Designing a minibinder for a CopG family protein

A phenylalanine near the start of a helix stands at the heart of the target site, with isoleucines on one side and a loop rich in aromatic residues on the other. The target is a ribbon-helix-helix CopG family protein from Dysgonomonas alginatilytica, possibly just one domain of it, and the binder is a helical minibinder of 75 residues. Every structure here is a prediction, and every outcome is computed from those structures, with nothing measured.

Target sequence: MIKNTLEKLKPISIRVPKNLREDLVKYSQKNRRSLSSYCRILIEDNYSNFGKKHRYDKLLYKDEIFVPLSFTITETLKQKLINHIISFGRYHYNRVFFSDFIRKVLSDSSKE

Starting binder: SEKLKEMREDLRAFISDADNEKEIAKVARARAAAASSSSPSAQREVEIYQTIIDKLTELLRQFQQMLAEVEALLA

Predicted starting complex, target first:
Amino acid sequence: MIKNTLEKLKPISIRVPKNLREDLVKYSQKNRRSLSSYCRILIEDNYSNFGKKHRYDKLLYKDEIFVPLSFTITETLKQKLINHIISFGRYHYNRVFFSDFIRKVLSDSSKE
Amino acid sequence: SEKLKEMREDLRAFISDADNEKEIAKVARARAAAASSSSPSAQREVEIYQTIIDKLTELLRQFQQMLAEVEALLA
């Protein structure tokens, strides 16, 4: 009986500091997961810990070289993330870009 | 060829970023539209988000054209 398991995965590509991408590759291997699965699970487990009072801007990563990071998420997760970002209440005034939010979640949540 | 592959991946990231921002703007516009029949400030938000959507739509078209050119050069 398949009720909630076959959601289509949607691609996401963001730019992240090179060292963060290297860490994510390393940690995913240590956890015996693909890079994509590791990133998705990290976001699923941690995104709700990040709110309107956090910093998300690229100055957090001053002087770092940025590289692409690609992974997949479910449409359900994507909608949760969008609704979460919009809930900060100041979208057009104090805008938090989707990629800035994701980068912050991955950066602060990644560990061995 | 390595520079072209790097450009391809960067363009894919820029396209993904613009797509996600467009989707956020559409959700925000829909929420503002639900309130707009009796609120001039909600109607102004609808207009702001529509402008954002239009600009992102054009930006996406430009990035996608650039990606197609890079992919053709890599073929």
């Amino acid at each position: 009986m398949i009720k909630n398991t076959l959601e289509k995965l949607k691609p996401i590509s963001i730019r992240v500091p090179k060292n963060l991408r290297e860490d994510l590759v390393k940690y995913s291997q240590k956890n015996r997961r693909s890079l994509s699965s590791y990133c998705r699970i990290l976001i699923e487990d941690n995104y709700s810990n990040f709110g309107k009072k956090h910093r998300y801007d690229k100055l957090l990563y001053k002087d770092e070289i940025f590289v692409p990071l690609s992974f997949t998420i479910t449409e359900t997760l994507k909608q949760k993330l969008i609704n979460h970002i919009i809930s900060f209440g100041r979208y057009h005034y104090n805008r938090v870009f989707f990629s800035d939010f994701i980068r912050k979640v991955l950066s602060d949540s990644s560990k061995e | 060829s390595e520079k072209l592959k790097e450009m391809r991946e960067d363009l894919r990231a820029f396209i993904s970023d613009a797509d996600n921002e467009k989707e956020i703007a559409k959700v925000a516009r829909a929420r503002a539209a639900a309130a707009s029949s009796s609120s001039p400030s909600a109607q102004r938000e609808v207009e702001i988000y529509q402008t954002i959507i239009d600009k992102l739509t054009e930006l996406l078209r430009q990035f996608q054209q650039m990606l197609a050119e890079v992919e053709a050069l890599l073929a």

That phenylalanine is the target's F98. The binder's first helix runs past it, from the target strand bearing S13 and R15 to the target helix bearing K78, I82 and I86. The binder's second helix meets the target loop at Y91 and H92. All mutations are in the binder, and each mutant is built on and compared with the template, the best design so far.

What does N20M, midway along the first helix, do? Predicted affinity increases. The binder's N20 hydrogen-bonds to the target's K78 and rests against F98. Methionine gives up the hydrogen bond but packs against the target's I12, K78, I82 and F98. These residues, including the carbon stem of the lysine, form a largely nonpolar pocket that probably suits a flexible, oily side chain better than an amide. The gain comes despite the loss of a hydrogen bond from the binder's D17 to the target's S99. This mutant becomes the template.

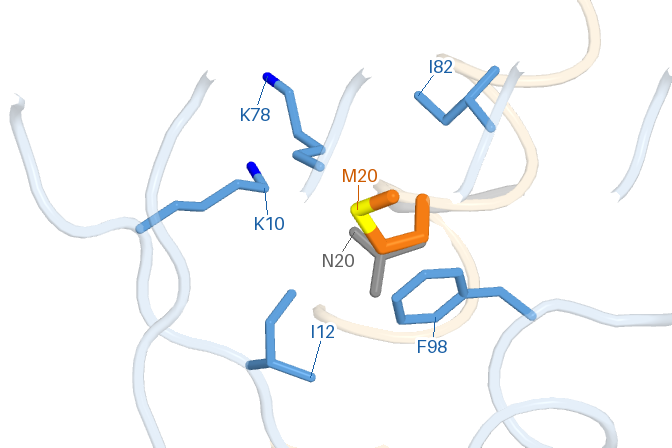
N20M among the target's I12, K78, I82 and F98, with the old side chain in gray, the new one in orange and target residues in blue. In every panel, a dashed line is a polar contact in that particular model; the description keeps to bonds found in a majority of the models.

How does I48R, in the second helix, fare? Predicted affinity is about the same. The isoleucine has no lasting contact with the target in this template, whereas arginine lies against the target's H92 and hydrogen-bonds to it. A polar contact at the rim may only repay the cost of displacing water and ordering a long side chain. The template stays as it is.

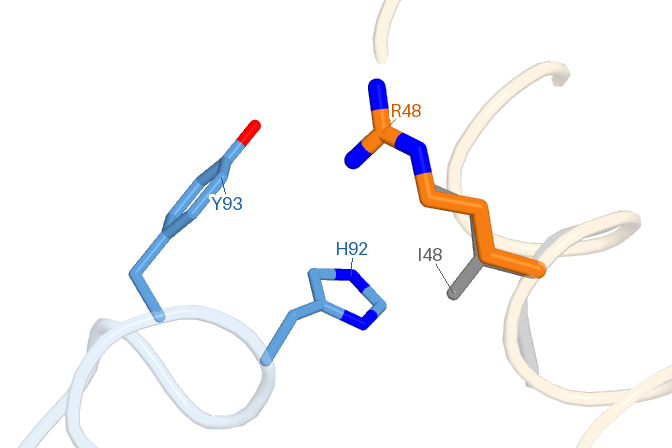
I48R beside the target's H92 and Y93.

What follows from E23D and I24L in the first helix, with E45Q in the second? The predicted effect is negative. The binder's D23 preserves the salt bridge to the target's K78, and Q45 gains contact with the target's Y91. Leucine at position 24 still touches the target's I82 and I86 but trades F98 for I85, while the binder's M20 loses I82. Disturbed packing in this nonpolar patch is a plausible cause, though the three mutations cannot be separated. None is kept.

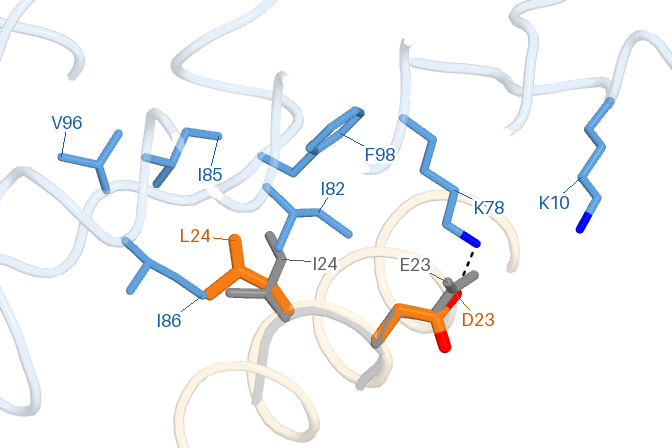
I24L and E23D near the target's K78, I82, I85, I86 and F98.

What about M20Q, in the first helix? Predicted affinity decreases sharply. The mutant has no reliably placed complex, so no new contacts can be described. Glutamine is close to methionine in size, but it would bring a polar amide to where methionine meets the target's I12, I82 and F98. The pocket seems to need nonpolar character as well as reach, and M20 stays.

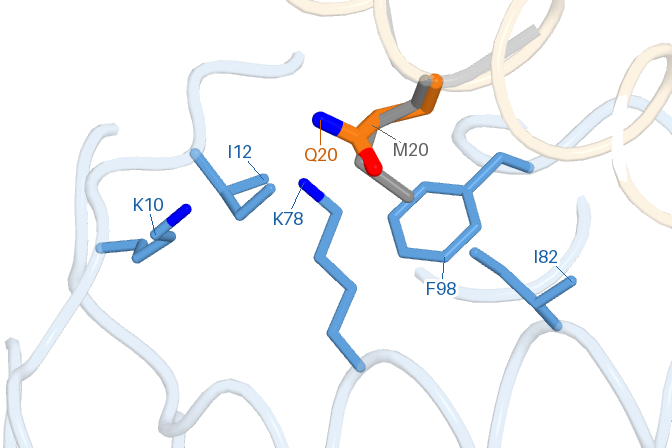
M20Q with the target's I12, K78, I82 and F98.

How do A13R, D17E and D19F, all in the first helix, work together? Their predicted effect is strongly negative. The binder's A13 sits against the target's S13 and R15. Arginine adds contact with the target's I14, but it puts a positive charge close to R15, and the salt bridge between R15 and the binder's D10 disappears. The binder's E17 and F19 only graze the target. Charge repulsion is a likely contributor, although it is not tested alone, and the mutant is dropped.

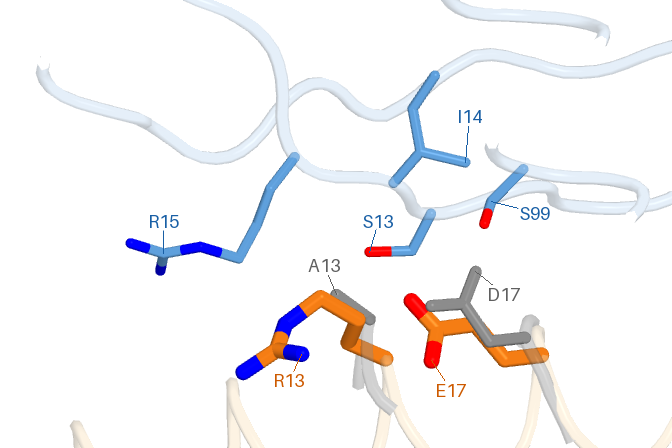
A13R and D17E beside the target's S13, I14, R15 and S99.

What comes of R12E, D17A and V27T in the first helix? Predicted affinity hardly moves. Binder positions 12 and 17 merely brush the target before and after, which may explain why a charge can be reversed at one and removed at the other. Threonine is shaped much like valine and keeps position 27 against the target's I82 and I86. The template is unchanged.

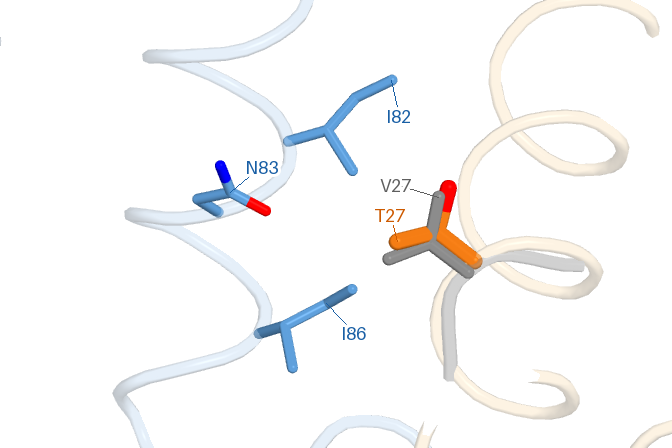
V27T next to the target's I82, N83 and I86.

What is the effect of E9L, S16D and D17G, again in the first helix? Predicted affinity decreases. The binder's D16 retains serine's hydrogen bond to the backbone of the target's S13 and adds contact with I12, but L9 scarcely reaches the target's P68 and G17 has no stable contact. The binder shifts, and its E21 loses a salt bridge to the target's R95. A charge against the strand or a helix loosened by glycine could be responsible. These mutations are left behind.

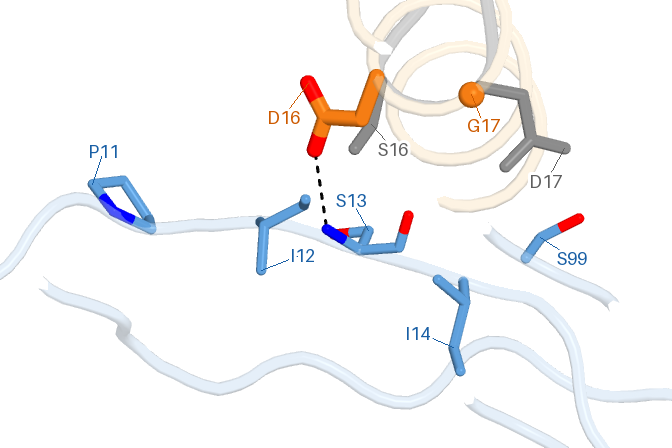
S16D and D17G near the target's I12, S13, I14 and S99.

How does a mutant with A13N, S16Y and E23W in the first helix compare? Predicted affinity falls steeply. Its position on the target is too uncertain to assign contacts. In the template, the binder's small A13 and S16 lie against the target strand, and its E23 pairs with the target's K78. Larger side chains may crowd the strand, and tryptophan cannot form that salt bridge, but the share of each is unknown. The template stands.

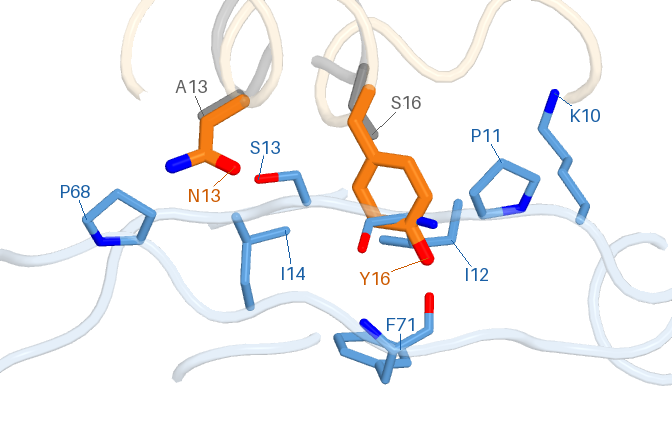
S16Y and A13N near the target's P11, I12, S13 and I14, with the mutant laid onto the template's pose.

What happens with M20R, V27T and R31P along the first helix? The predicted effect is heavily negative. Again no dependable binding arrangement emerges. Arginine would put a charge in the pocket beside the target's K78. Proline tends to break helices, and it removes the binder's R31, which hydrogen-bonds to the target's N83 and leans on I86. V27T was tolerated in an earlier combination, so the other two are the likelier causes. All three are discarded.

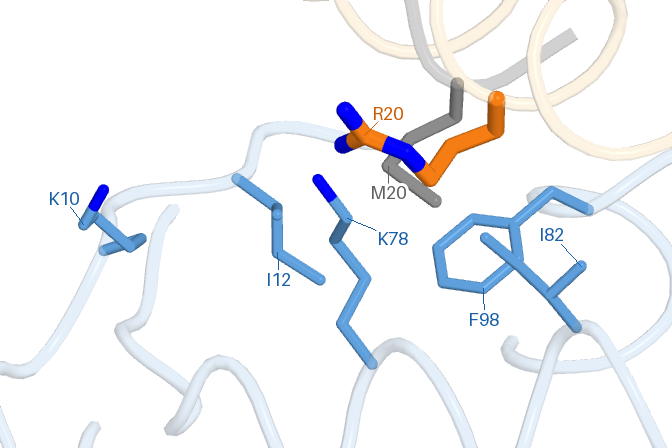
M20R with the target's K10, I12, K78, I82 and F98.

What results from A13Q in the first helix, with Y49F and I52V in the second? Predicted affinity goes down. The binder's Q13 gains a hydrogen bond to the target's R15 but no longer packs on S13. Position 49 still rests on the target's Y91, and position 52 still only skims R95. These modest differences do not clearly explain the loss, and the template is retained.

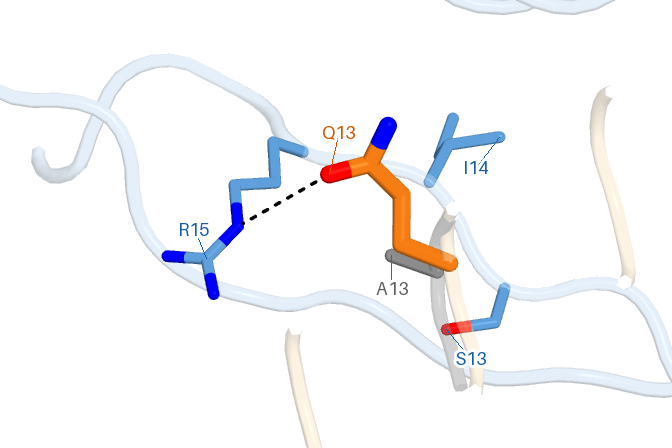
A13Q beside the target's S13, I14 and R15.

Where do E9D, R12E and A25I, in the first helix, leave the design? The predicted effect is neutral. The binder's D9 keeps contact with the target's P68, E12 stays peripheral, and I25 reaches the target's Y91, which alanine does not. The binder's Y49 gains a hydrogen bond to the backbone of the target's H92, while its E21 loses one to the backbone of F98. Gains and losses may cancel, and nothing is carried forward.

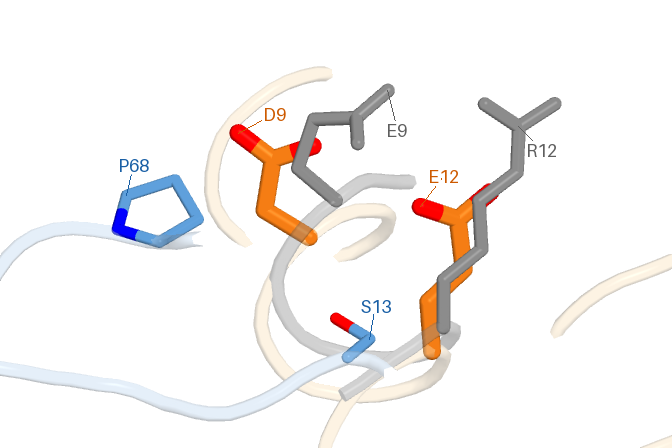
E9D and R12E near the target's S13 and P68.

What do E9W, D17V and I24M in the first helix bring? Their predicted effect is negative. The binder's W9 has only glancing contact with the target's P68 and S70, and V17 packs against the target's I14 and S99. Methionine at position 24 spreads to the target's I85, Y91 and F97 but leaves I86, and the binder's M20 loses the target's I12. The new contacts may come at the expense of a better fit, though no single mutation can be blamed. The template remains.

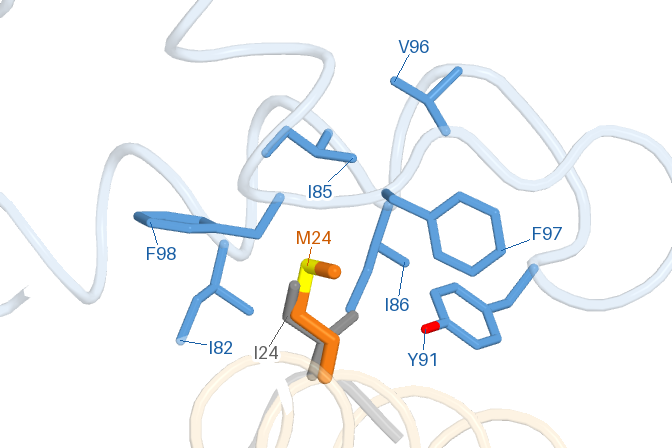
I24M among the target's I82, I85, I86, Y91, F97 and F98.

How does S16R, in the first helix, fare? Predicted affinity decreases by a wide margin. Arginine still hydrogen-bonds to the target's S13, but serine's bond to the backbone of that residue is gone. The binder's A13 also comes away from S13, and its M20 from the target's I12. A long side chain here probably wedges the helix off the strand, so S16 stays.

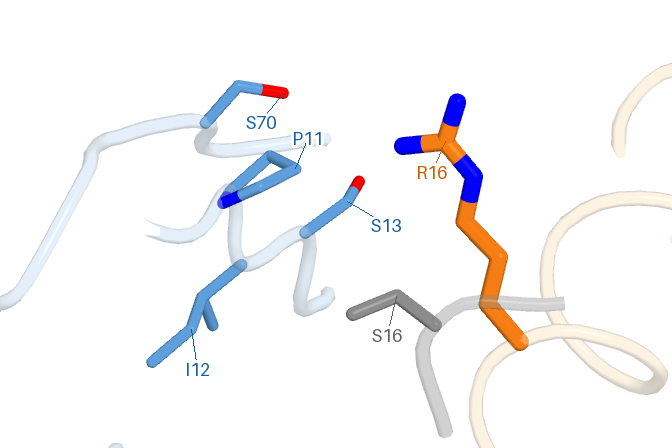
S16R beside the target's P11, I12, S13 and S70.

What is the outcome of A13V and F14L in the first helix, with L56Y in the second? The predicted effect is positive. The binder's V13 keeps alanine's contacts with the target's S13 and R15 and adds I14, without bringing a charge. L14 gives up only a faint contact with the target's R15. Y56 hydrogen-bonds to the target's R95, which leucine cannot do. Snugger packing and the new bond may both help, but neither is isolated. The mutant becomes the template, with all three mutations joining N20M.

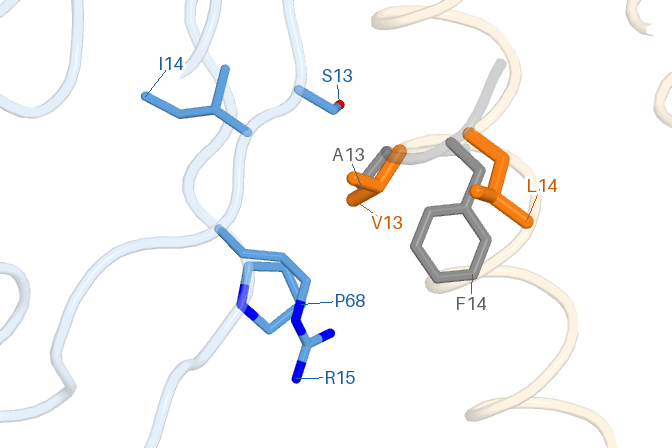
A13V and F14L near the target's S13, I14, R15 and P68.

What follows from S16E and R31L in the first helix, with E45N in the second? Predicted affinity drops greatly. The binder's E16 loses the hydrogen bond to the backbone of the target's S13, L31 loses the one to N83 and hardly touches I86, and N45 no longer holds on to H92. The binder's M20 also parts from the target's K10 and I12, and its D19 loses a salt bridge to K10. This resembles the effect of S16R, though several anchors go at once. The mutant is set aside.

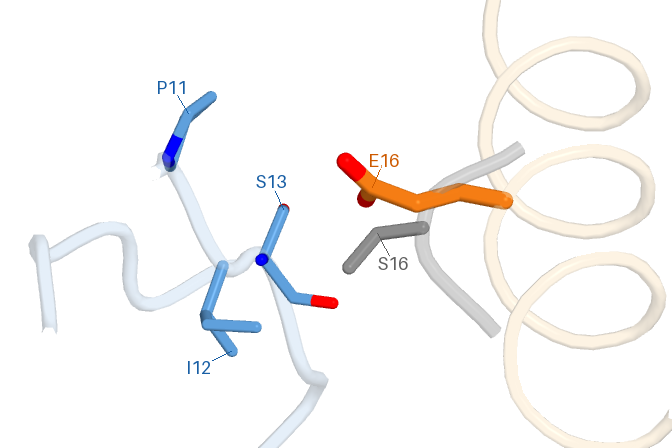
S16E next to the target's P11, I12 and S13.

What does M20W do in the first helix? Predicted affinity decreases. Tryptophan keeps methionine's contacts with the target's I12, K78, I82 and F98, trades K10 for I73, and hydrogen-bonds to the backbone of the target's P11. The contacts alone do not account for the decrease, but a broad, rigid ring may fit the pocket less comfortably than a flexible chain. M20 is kept.

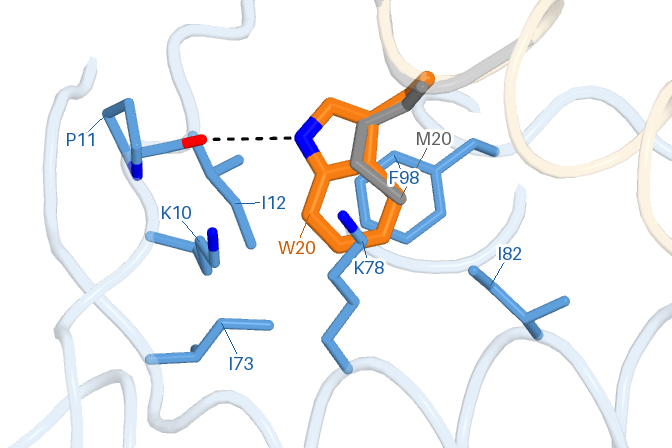
M20W among the target's P11, I12, I73, K78, I82 and F98.

The best design overall carries N20M, A13V, F14L and L56Y. Its predicted affinity is far higher than that of the starting binder, and its interface is modelled with confidence.

Final binder: SEKLKEMREDLRVLISDADMEKEIAKVARARAAAASSSSPSAQREVEIYQTIIDKYTELLRQFQQMLAEVEALLA

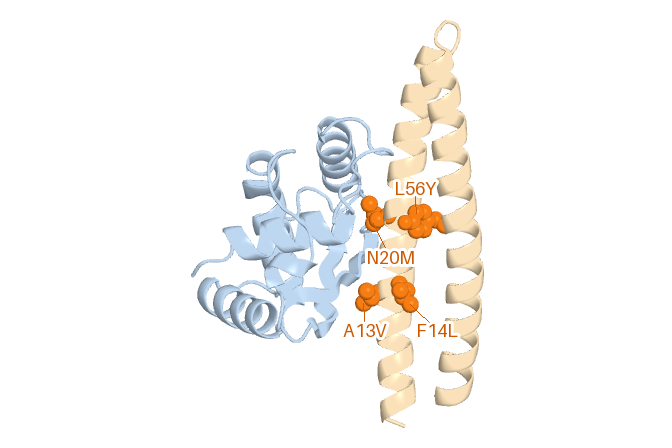
The whole final complex, with the target in pale blue, the binder in pale orange and the side chains that differ from the start as orange spheres.

The predictions favor a nonpolar core against the target's I12, I82, I86 and F98. At binder position 20, methionine does better than asparagine, glutamine or tryptophan. The binder's I24 and V27 continue this surface, and both mutants that replace I24 do worse, although each has other mutations. Along the target strand, the predictions favor compact side chains: serine at binder position 16, bonded to the backbone of the target's S13, and valine at binder position 13, though valine is tested only in combination.

Around this core, the favored design pairs the binder's D10, D19, E21 and E23 with the target's R15, K10, R95 and K78, respectively. The binder's R31 hydrogen-bonds to the target's N83, and its Y49 and Y56 to H92 and R95, while binder positions 12, 17 and 48 appear more forgiving. The predictions argue against polar or bulky residues at binder position 20, long or charged ones at 16 and, less certainly, a positive charge near the target's R15 or helix breakers in the first helix.